The target was a fungal protein containing a stress-response A/B barrel domain. Its binding site lay mainly along a helix and the loop and strand that followed it.

Target sequence: MSQNYVHRVTLFKIPKVEDQEALLAKYKVAQKEALKNGKPYIVAVDAGQTKEDARNQGYTVCAKSTFASMEDFEYYDKTCEAHKKIRAFAASVNQGSMMVFFRSVVLPEAA

Starting design, a 76-residue minibinder: GLTPRDVERLRQVKAQLEAADVNGALYGLIFDIDYFLQEPPKKDAAIARRLYRNSRANLRAELRALRASGRSPPLQ

The two are predicted to dock like this:
Amino acid sequence: MSQNYVHRVTLFKIPKVEDQEALLAKYKVAQKEALKNGKPYIVAVDAGQTKEDARNQGYTVCAKSTFASMEDFEYYDKTCEAHKKIRAFAASVNQGSMMVFFRSVVLPEAA
Amino acid sequence: GLTPRDVERLRQVKAQLEAADVNGALYGLIFDIDYFLQEPPKKDAAIARRLYRNSRANLRAELRALRASGRSPPLQ
Repeated sequence: MSQNYVHRVTLFKIPKVEDQEALLAKYKVAQKEALKNGKPYIVAVDAGQTKEDARNQGYTVCAKSTFASMEDFEYYDKTCEAHKKIRAFAASVNQGSMMVFFRSVVLPEAA
Repeated sequence: GLTPRDVERLRQVKAQLEAADVNGALYGLIFDIDYFLQEPPKKDAAIARRLYRNSRANLRAELRALRASGRSPPLQ
């Protein structure tokens, strides 16, 4: 990965374990199923249940996605059908969420 | 697929969220409701009904926060 990539991190407050698992199942296939112009475009997708920790503030699921450009991030955010399905399910079961996106200042510069 | 009642309830709560959304905090939820309002016969009704209930809870929470801050939603 390089500093040109856009990283997206989303945390969800999803209290029921079965709902957490249903959301994770959608993330498990998201990289393959998310298409732009008929082709997979997401550089990386990862997600999991948070580990027990007094500081987790009720956040129970974390997802991380990586995009090659701001254009691909914006497509994921506003247009991508696979992501719209993920968002809609998460909205039906969460008690709150937060999302941040950023470029790394740690990874190597793009060659 | 969504029934006509499912569509009506989602449209109603969407309008309430739009009226309460003075700072953009509800934009994501409004966007997600719109997903179900596009091609309603093709959407999962059970998820849409859960979204309706969760949206009402989020609406109440936002209205409480606005009153505590001294702000009011715009009138319809």

All structures and binding effects described here were computed and would need to be confirmed by experiment.

On the binder's second helix, Phe31, Asp32, Tyr35 and Phe36 lay against the target surface around Lys84, Arg87 and Ala88, with Asp32 forming a salt bridge to Arg87. On its third helix, Ile47 rested on target Phe89, Arg50 paired with target Asp19, and Leu51 covered target Ala91 and Ser92. Binder Asn54 hydrogen-bonded to the target backbone at Ala91 and Asn94. Each candidate was made from, and compared with, the best design so far, called the template.

The first candidate, D32E+I47V+L51S, was predicted to bind worse than the starting template. It could not be placed reliably on the target, so its contacts were unknown. The changes lengthened the acid facing target Arg87 and removed nonpolar surface facing target Phe89, Ala91 and Ser92, and any of them could have contributed.

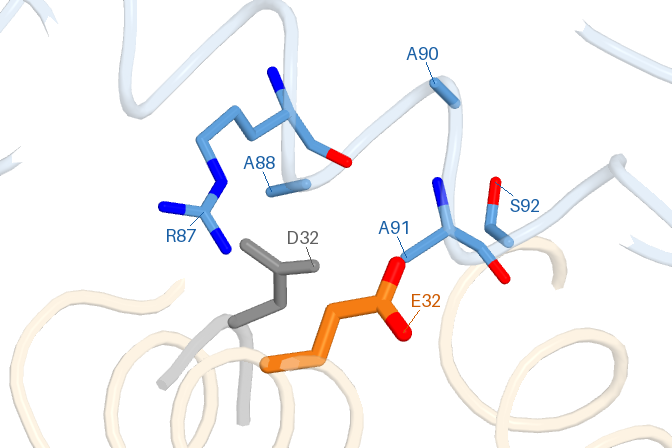
D32E is overlaid on the template's pose near target Arg87, Ala88 and Ala91, with the old side chain gray, the new one orange and target residues blue. Each close-up shows one of several predicted models, with close polar atoms joined by dashes; the discussion ignores those that don't recur across predictions.

For D32A, the computed effect was a decrease in binding. No dependable pose emerged. Alanine could not form the aspartate's salt bridge to target Arg87, which may have mattered in this particular template.

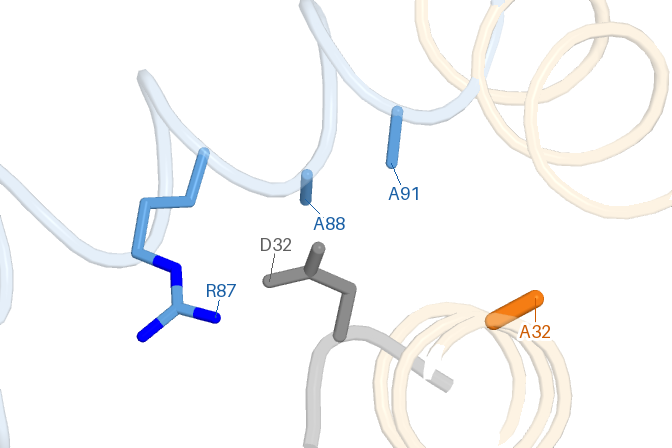
D32A is overlaid on the template's pose beside target Arg87, Ala88 and Ala91.

Carrying F36L+I47Q+L51M, the binder was expected to bind less well than the template. Its position on the target was uncertain. The original side chains had formed a nonpolar cover over target Ala88, Phe89, Ala91 and Ser92. Reshaping that cover and adding a polar glutamine plausibly loosened the fit, though the changes could not be judged separately.

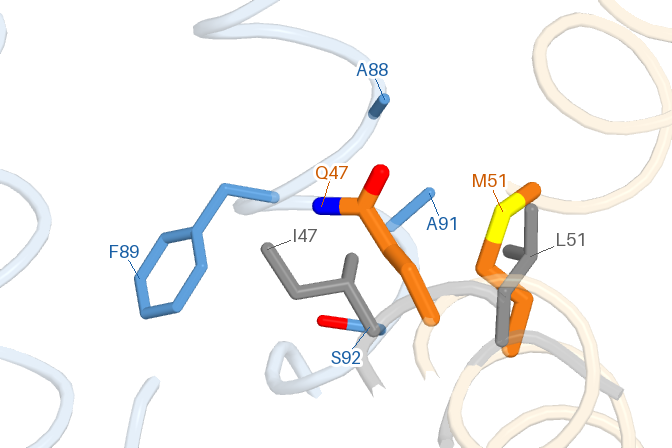
L51M and I47Q are shown with target Ala88, Phe89, Ala91 and Ser92.

R50N made little predicted difference, and the template was retained. The salt bridge to target Asp19 gave way to a contact between the shorter asparagine and target Ser92. Either the bridge contributed little here or the new contact compensated for it.

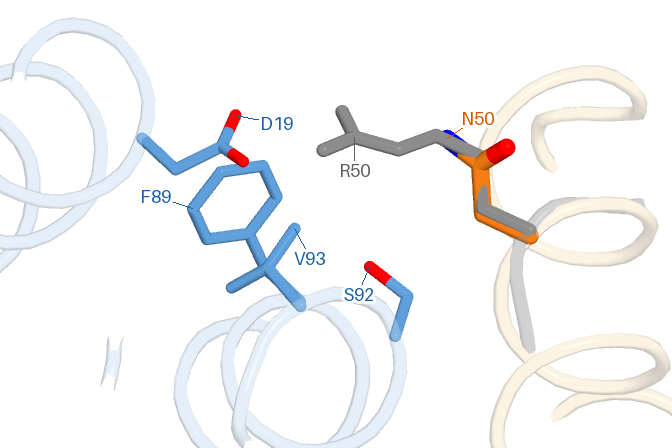
R50N is shown with target Asp19, Phe89, Ser92 and Val93.

For L29Y, modelled binding increased, and this candidate became the template. Leucine had only grazed target Ala91, whereas tyrosine reached the target strand, lying against Gln95 and Gly96 and hydrogen-bonding to the Gln95 backbone. This added anchor apparently outweighed the loss of binder Asp32's salt bridge in this model and the approach of binder Glu39 to the similarly charged target Glu81. Binder Ile47 also gained contact with target Ala88.

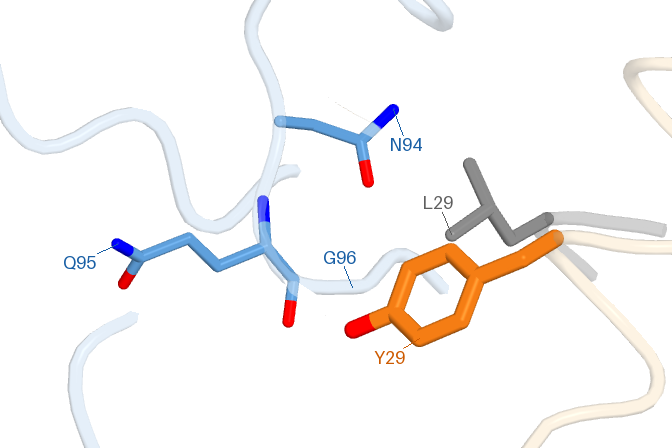
L29Y is shown near target Asn94, Gln95 and Gly96, with the earlier binder overlaid on the new pose.

With Y29T+R50S+N54W, the binder was predicted to bind far worse than the template. No reliable complex was obtained. The changes removed the tyrosine that reached the target strand, the arginine paired with target Asp19 and the asparagine that held the target backbone. Losing these polar anchors together, while adding a bulky tryptophan, was a likely cause.

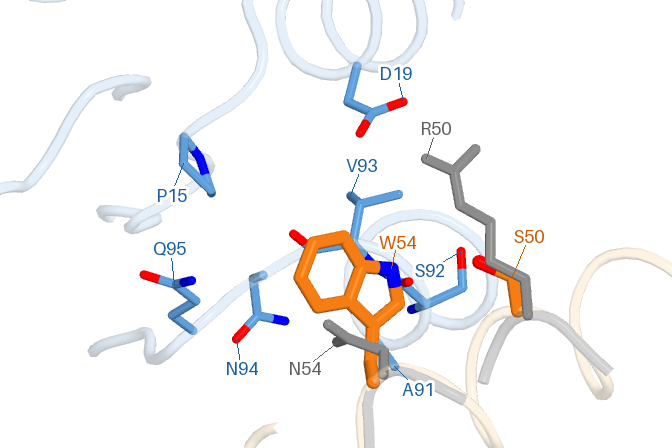
N54W and R50S are overlaid on the template's pose near target Asp19, Ala91, Ser92 and Asn94.

I47F was judged far worse in predicted binding. Isoleucine had rested on target Ala88, but the phenylalanine candidate found no well-defined position. A large, rigid ring may not have fitted so close to the target helix.

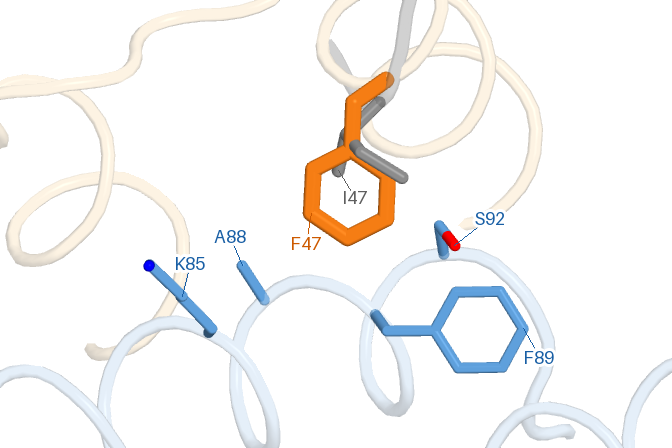
I47F is shown with target Lys85, Ala88, Phe89 and Ser92.

For F36W, the computed result was a large decrease in binding. Binder Phe36 had also lain on target Ala88, whose small side chain allowed a close approach. The larger indole may have held the helices apart, although the pose was too uncertain to show this.

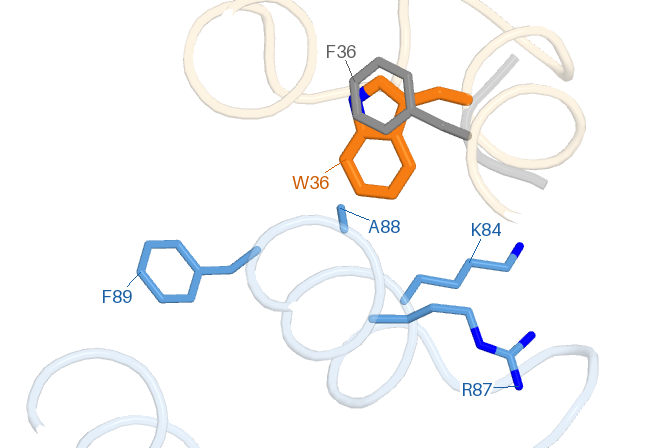
F36W is overlaid on the template's pose beside target Lys84, Arg87, Ala88 and Phe89.

Carrying Y29N, the binder was expected to bind more weakly than the template. Asparagine made no consistent contact with the target, giving up the tyrosine's packing and hydrogen bond at the strand. It was probably too short to bring its polar group within reach, and renewed contact between binder Ile47 and target Phe89 did not make up the difference.

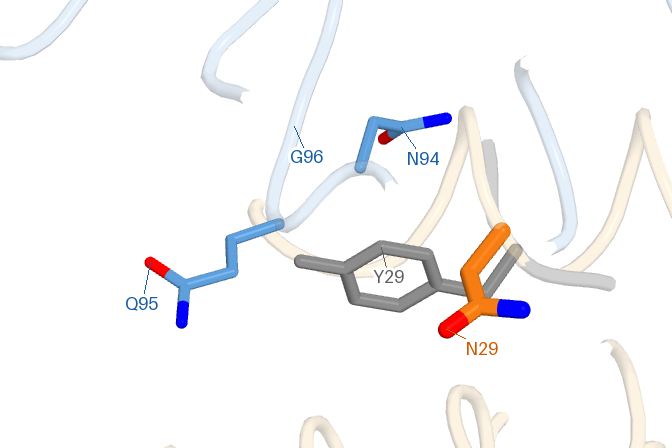
Y29N is shown with target Asn94, Gln95 and Gly96.

F31K+Q38E+I47V was predicted to be better and was carried forward as the template. Binder Phe31 had by now only brushed target Arg87, and lysine lay against that residue despite their like charges. In a binder loop, Gln38 had made no lasting contact, while glutamate lightly touched the oppositely charged target Lys84. Val47 met target Phe89 where isoleucine had met Ala88. Binder Tyr29 also shifted from target Gln95 to rest on Ala91 and hydrogen-bond with Asn94. The gain could have come from any of these adjustments and could not be assigned to one change.

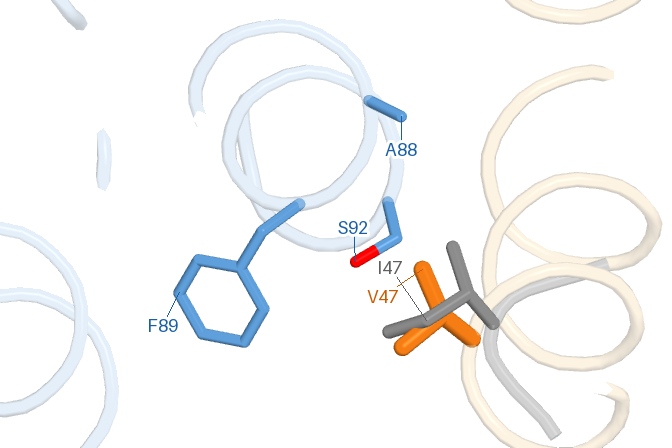
I47V is shown with target Ala88, Phe89 and Ser92.

For R50Y, modelled binding fell sharply. Tyrosine could not replace the salt bridge to target Asp19, and no trustworthy pose was found. Since asparagine had been tolerated here in an earlier template, the ring's bulk was a likelier explanation than loss of charge alone.

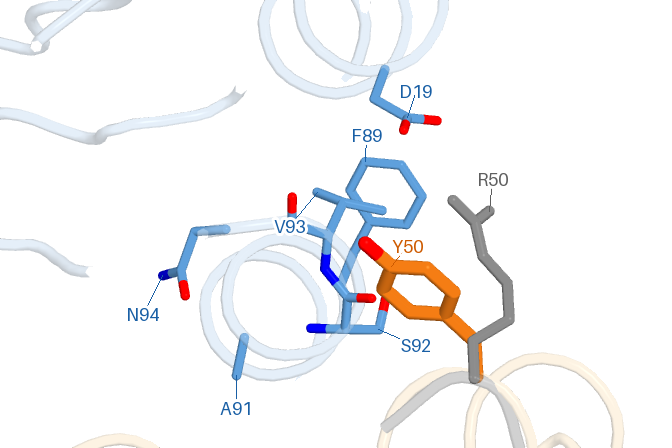
R50Y is overlaid on the template's pose near target Asp19, Phe89, Ser92 and Val93.

With Y29F, the binder was predicted to bind far less well than the template. Tyrosine had contacted target Ala91 and Asn94, with hydrogen bonds to the Asn94 side chain and the backbone of Asn94 and Gly96. Phenylalanine kept only the Ala91 contact. Because the change removed just a hydroxyl, it pointed strongly to that group's hydrogen bonds as the source of tyrosine's advantage.

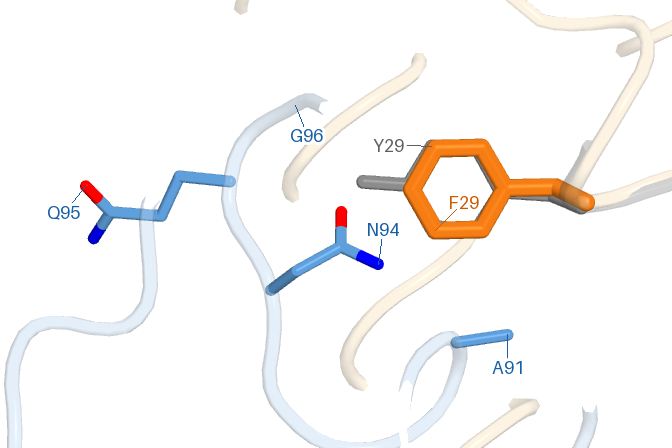
Y29F is shown with target Ala91, Asn94, Gln95 and Gly96.

For D32Q+E38Q+L51M, the prediction was far worse binding. The candidate could not be positioned with confidence. It lost the acids facing target Arg87 and Lys84 and put a longer, more flexible methionine where leucine had covered target Ala91 and Ser92. Either charge or fit could have been responsible.

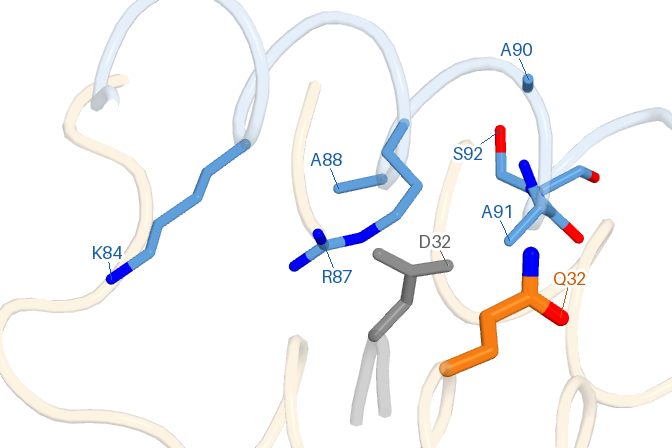
D32Q is overlaid on the template's pose beside target Lys84, Arg87, Ala88 and Ala91.

R50W brought a large decrease in predicted binding. It removed the arginine paired with target Asp19 and left the binder's placement unresolved. Together with the tyrosine result, this suggested that the position had little room for a broad, rigid ring.

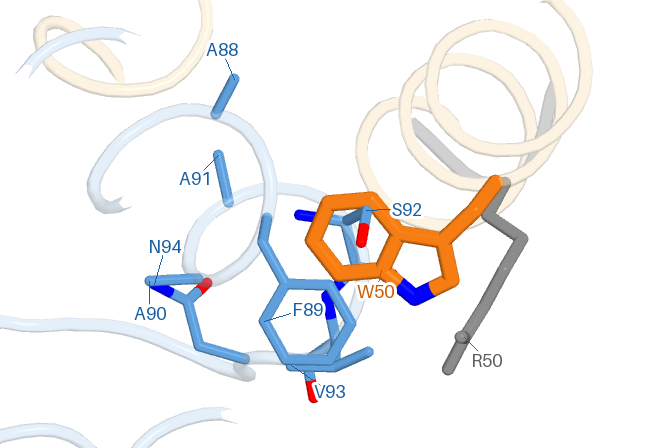
R50W is overlaid on the template's pose near target Phe89, Ser92 and Val93.

For D32A, applied to the current template, computed binding increased, and the change was kept. In this template aspartate had formed the salt bridge to target Arg87 and touched Ala88 and Ala91, whereas alanine touched only Ala88. Binder Tyr35 gained contact with target Lys85, but binder Tyr29 lost its bond to the target Asn94 backbone, and binder Arg50 approached the like charge of target Lys16. These contacts did not readily explain the gain. A small, helix-favoring residue may have seated better once Tyr29 and the other retained changes were present, which would fit the opposite result in the starting design.

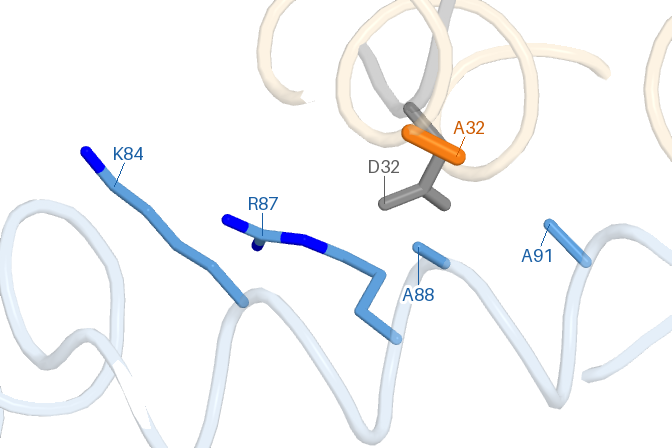
D32A is shown with target Lys84, Arg87, Ala88 and Ala91.

N54L was predicted to be far worse than the template. Asparagine had rested on target Ser92 and hydrogen-bonded to the backbone of Ala91 and Asn94. Leucine, though similar in size, had no polar group to make those bonds, which probably explained why the candidate could not be placed reliably.

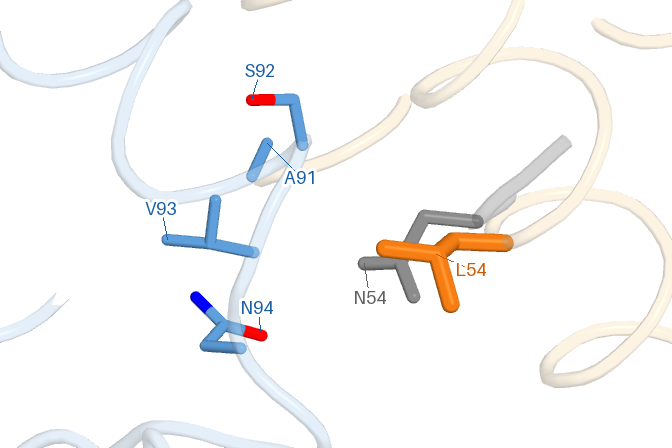
N54L is shown with target Ala91, Ser92, Val93 and Asn94.

For N54H, modelled binding decreased greatly. Histidine lay against target Ser92, Val93 and Asn94 and kept the hydrogen bond to the Asn94 backbone, but not the one to Ala91. Binder Tyr29 lost its packing on target Asn94 and its bond to Gly96, while binder Glu38 came near the like charge of target Glu81. The larger ring seemed unable to bridge both backbone sites and may have displaced the neighboring anchor.

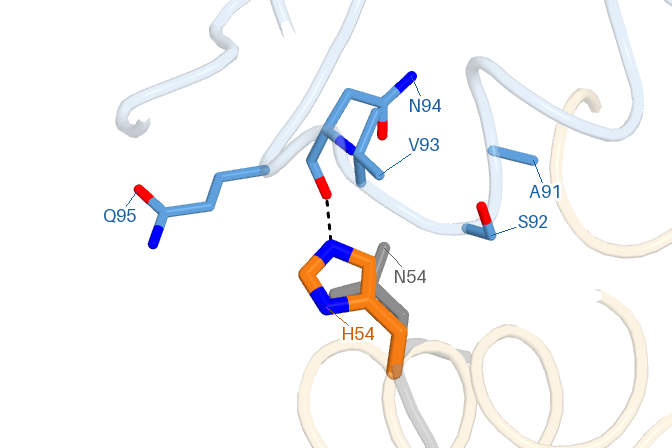
N54H is shown with target Ala91, Ser92, Val93, Asn94 and Gln95.

The best design overall carried L29Y+F31K+D32A+Q38E+I47V. It was predicted to bind far better than the starting design, with a confidently modelled interface.

Final design: GLTPRDVERLRQVKAQLEAADVNGALYGYIKAIDYFLEEPPKKDAAVARRLYRNSRANLRAELRALRASGRSPPLQ

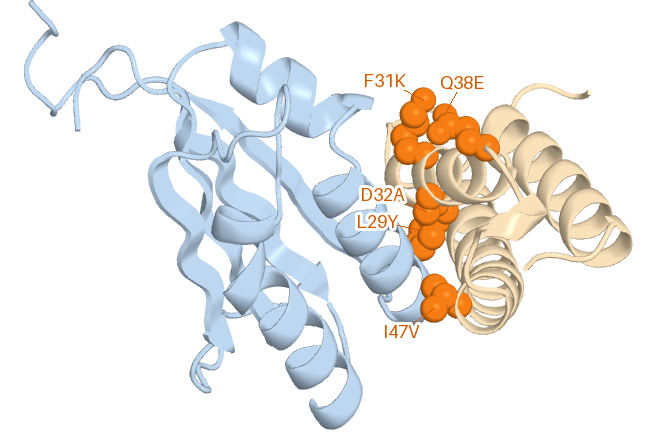
The whole final complex is shown with the target pale blue, the binder pale orange and the side chains that differ from the start as orange spheres.

For this target, the predictions favored two polar anchors beside a closely fitted, largely nonpolar surface. Binder position 29 was best served by tyrosine, hydrogen-bonded to target Asn94 and the Gly96 backbone, and neither phenylalanine nor a short amide replaced it. Position 54 favored asparagine, bridging the target backbone at Ala91 and Asn94, over leucine or histidine. Binder Asn58 added another bond to the target Asn94 backbone.

Along the target helix, the favored arrangement placed binder Tyr35 over target Lys84, Lys85 and Ala88, binder Phe36 on target Ala88, and binder Leu51 on target Ala91 and Ser92. Binder Arg50 and Glu38 formed salt bridges to target Asp19 and Lys84, respectively, although asparagine had served about as well at position 50 in the starting design. Binder Lys31, Glu38 and Val47 were supported only as a group, and alanine at position 32 was favored only with the other retained changes present. The predictions argued most clearly against removing the anchors' hydrogen bonds and against added aromatic bulk at binder positions 36, 47 and 50.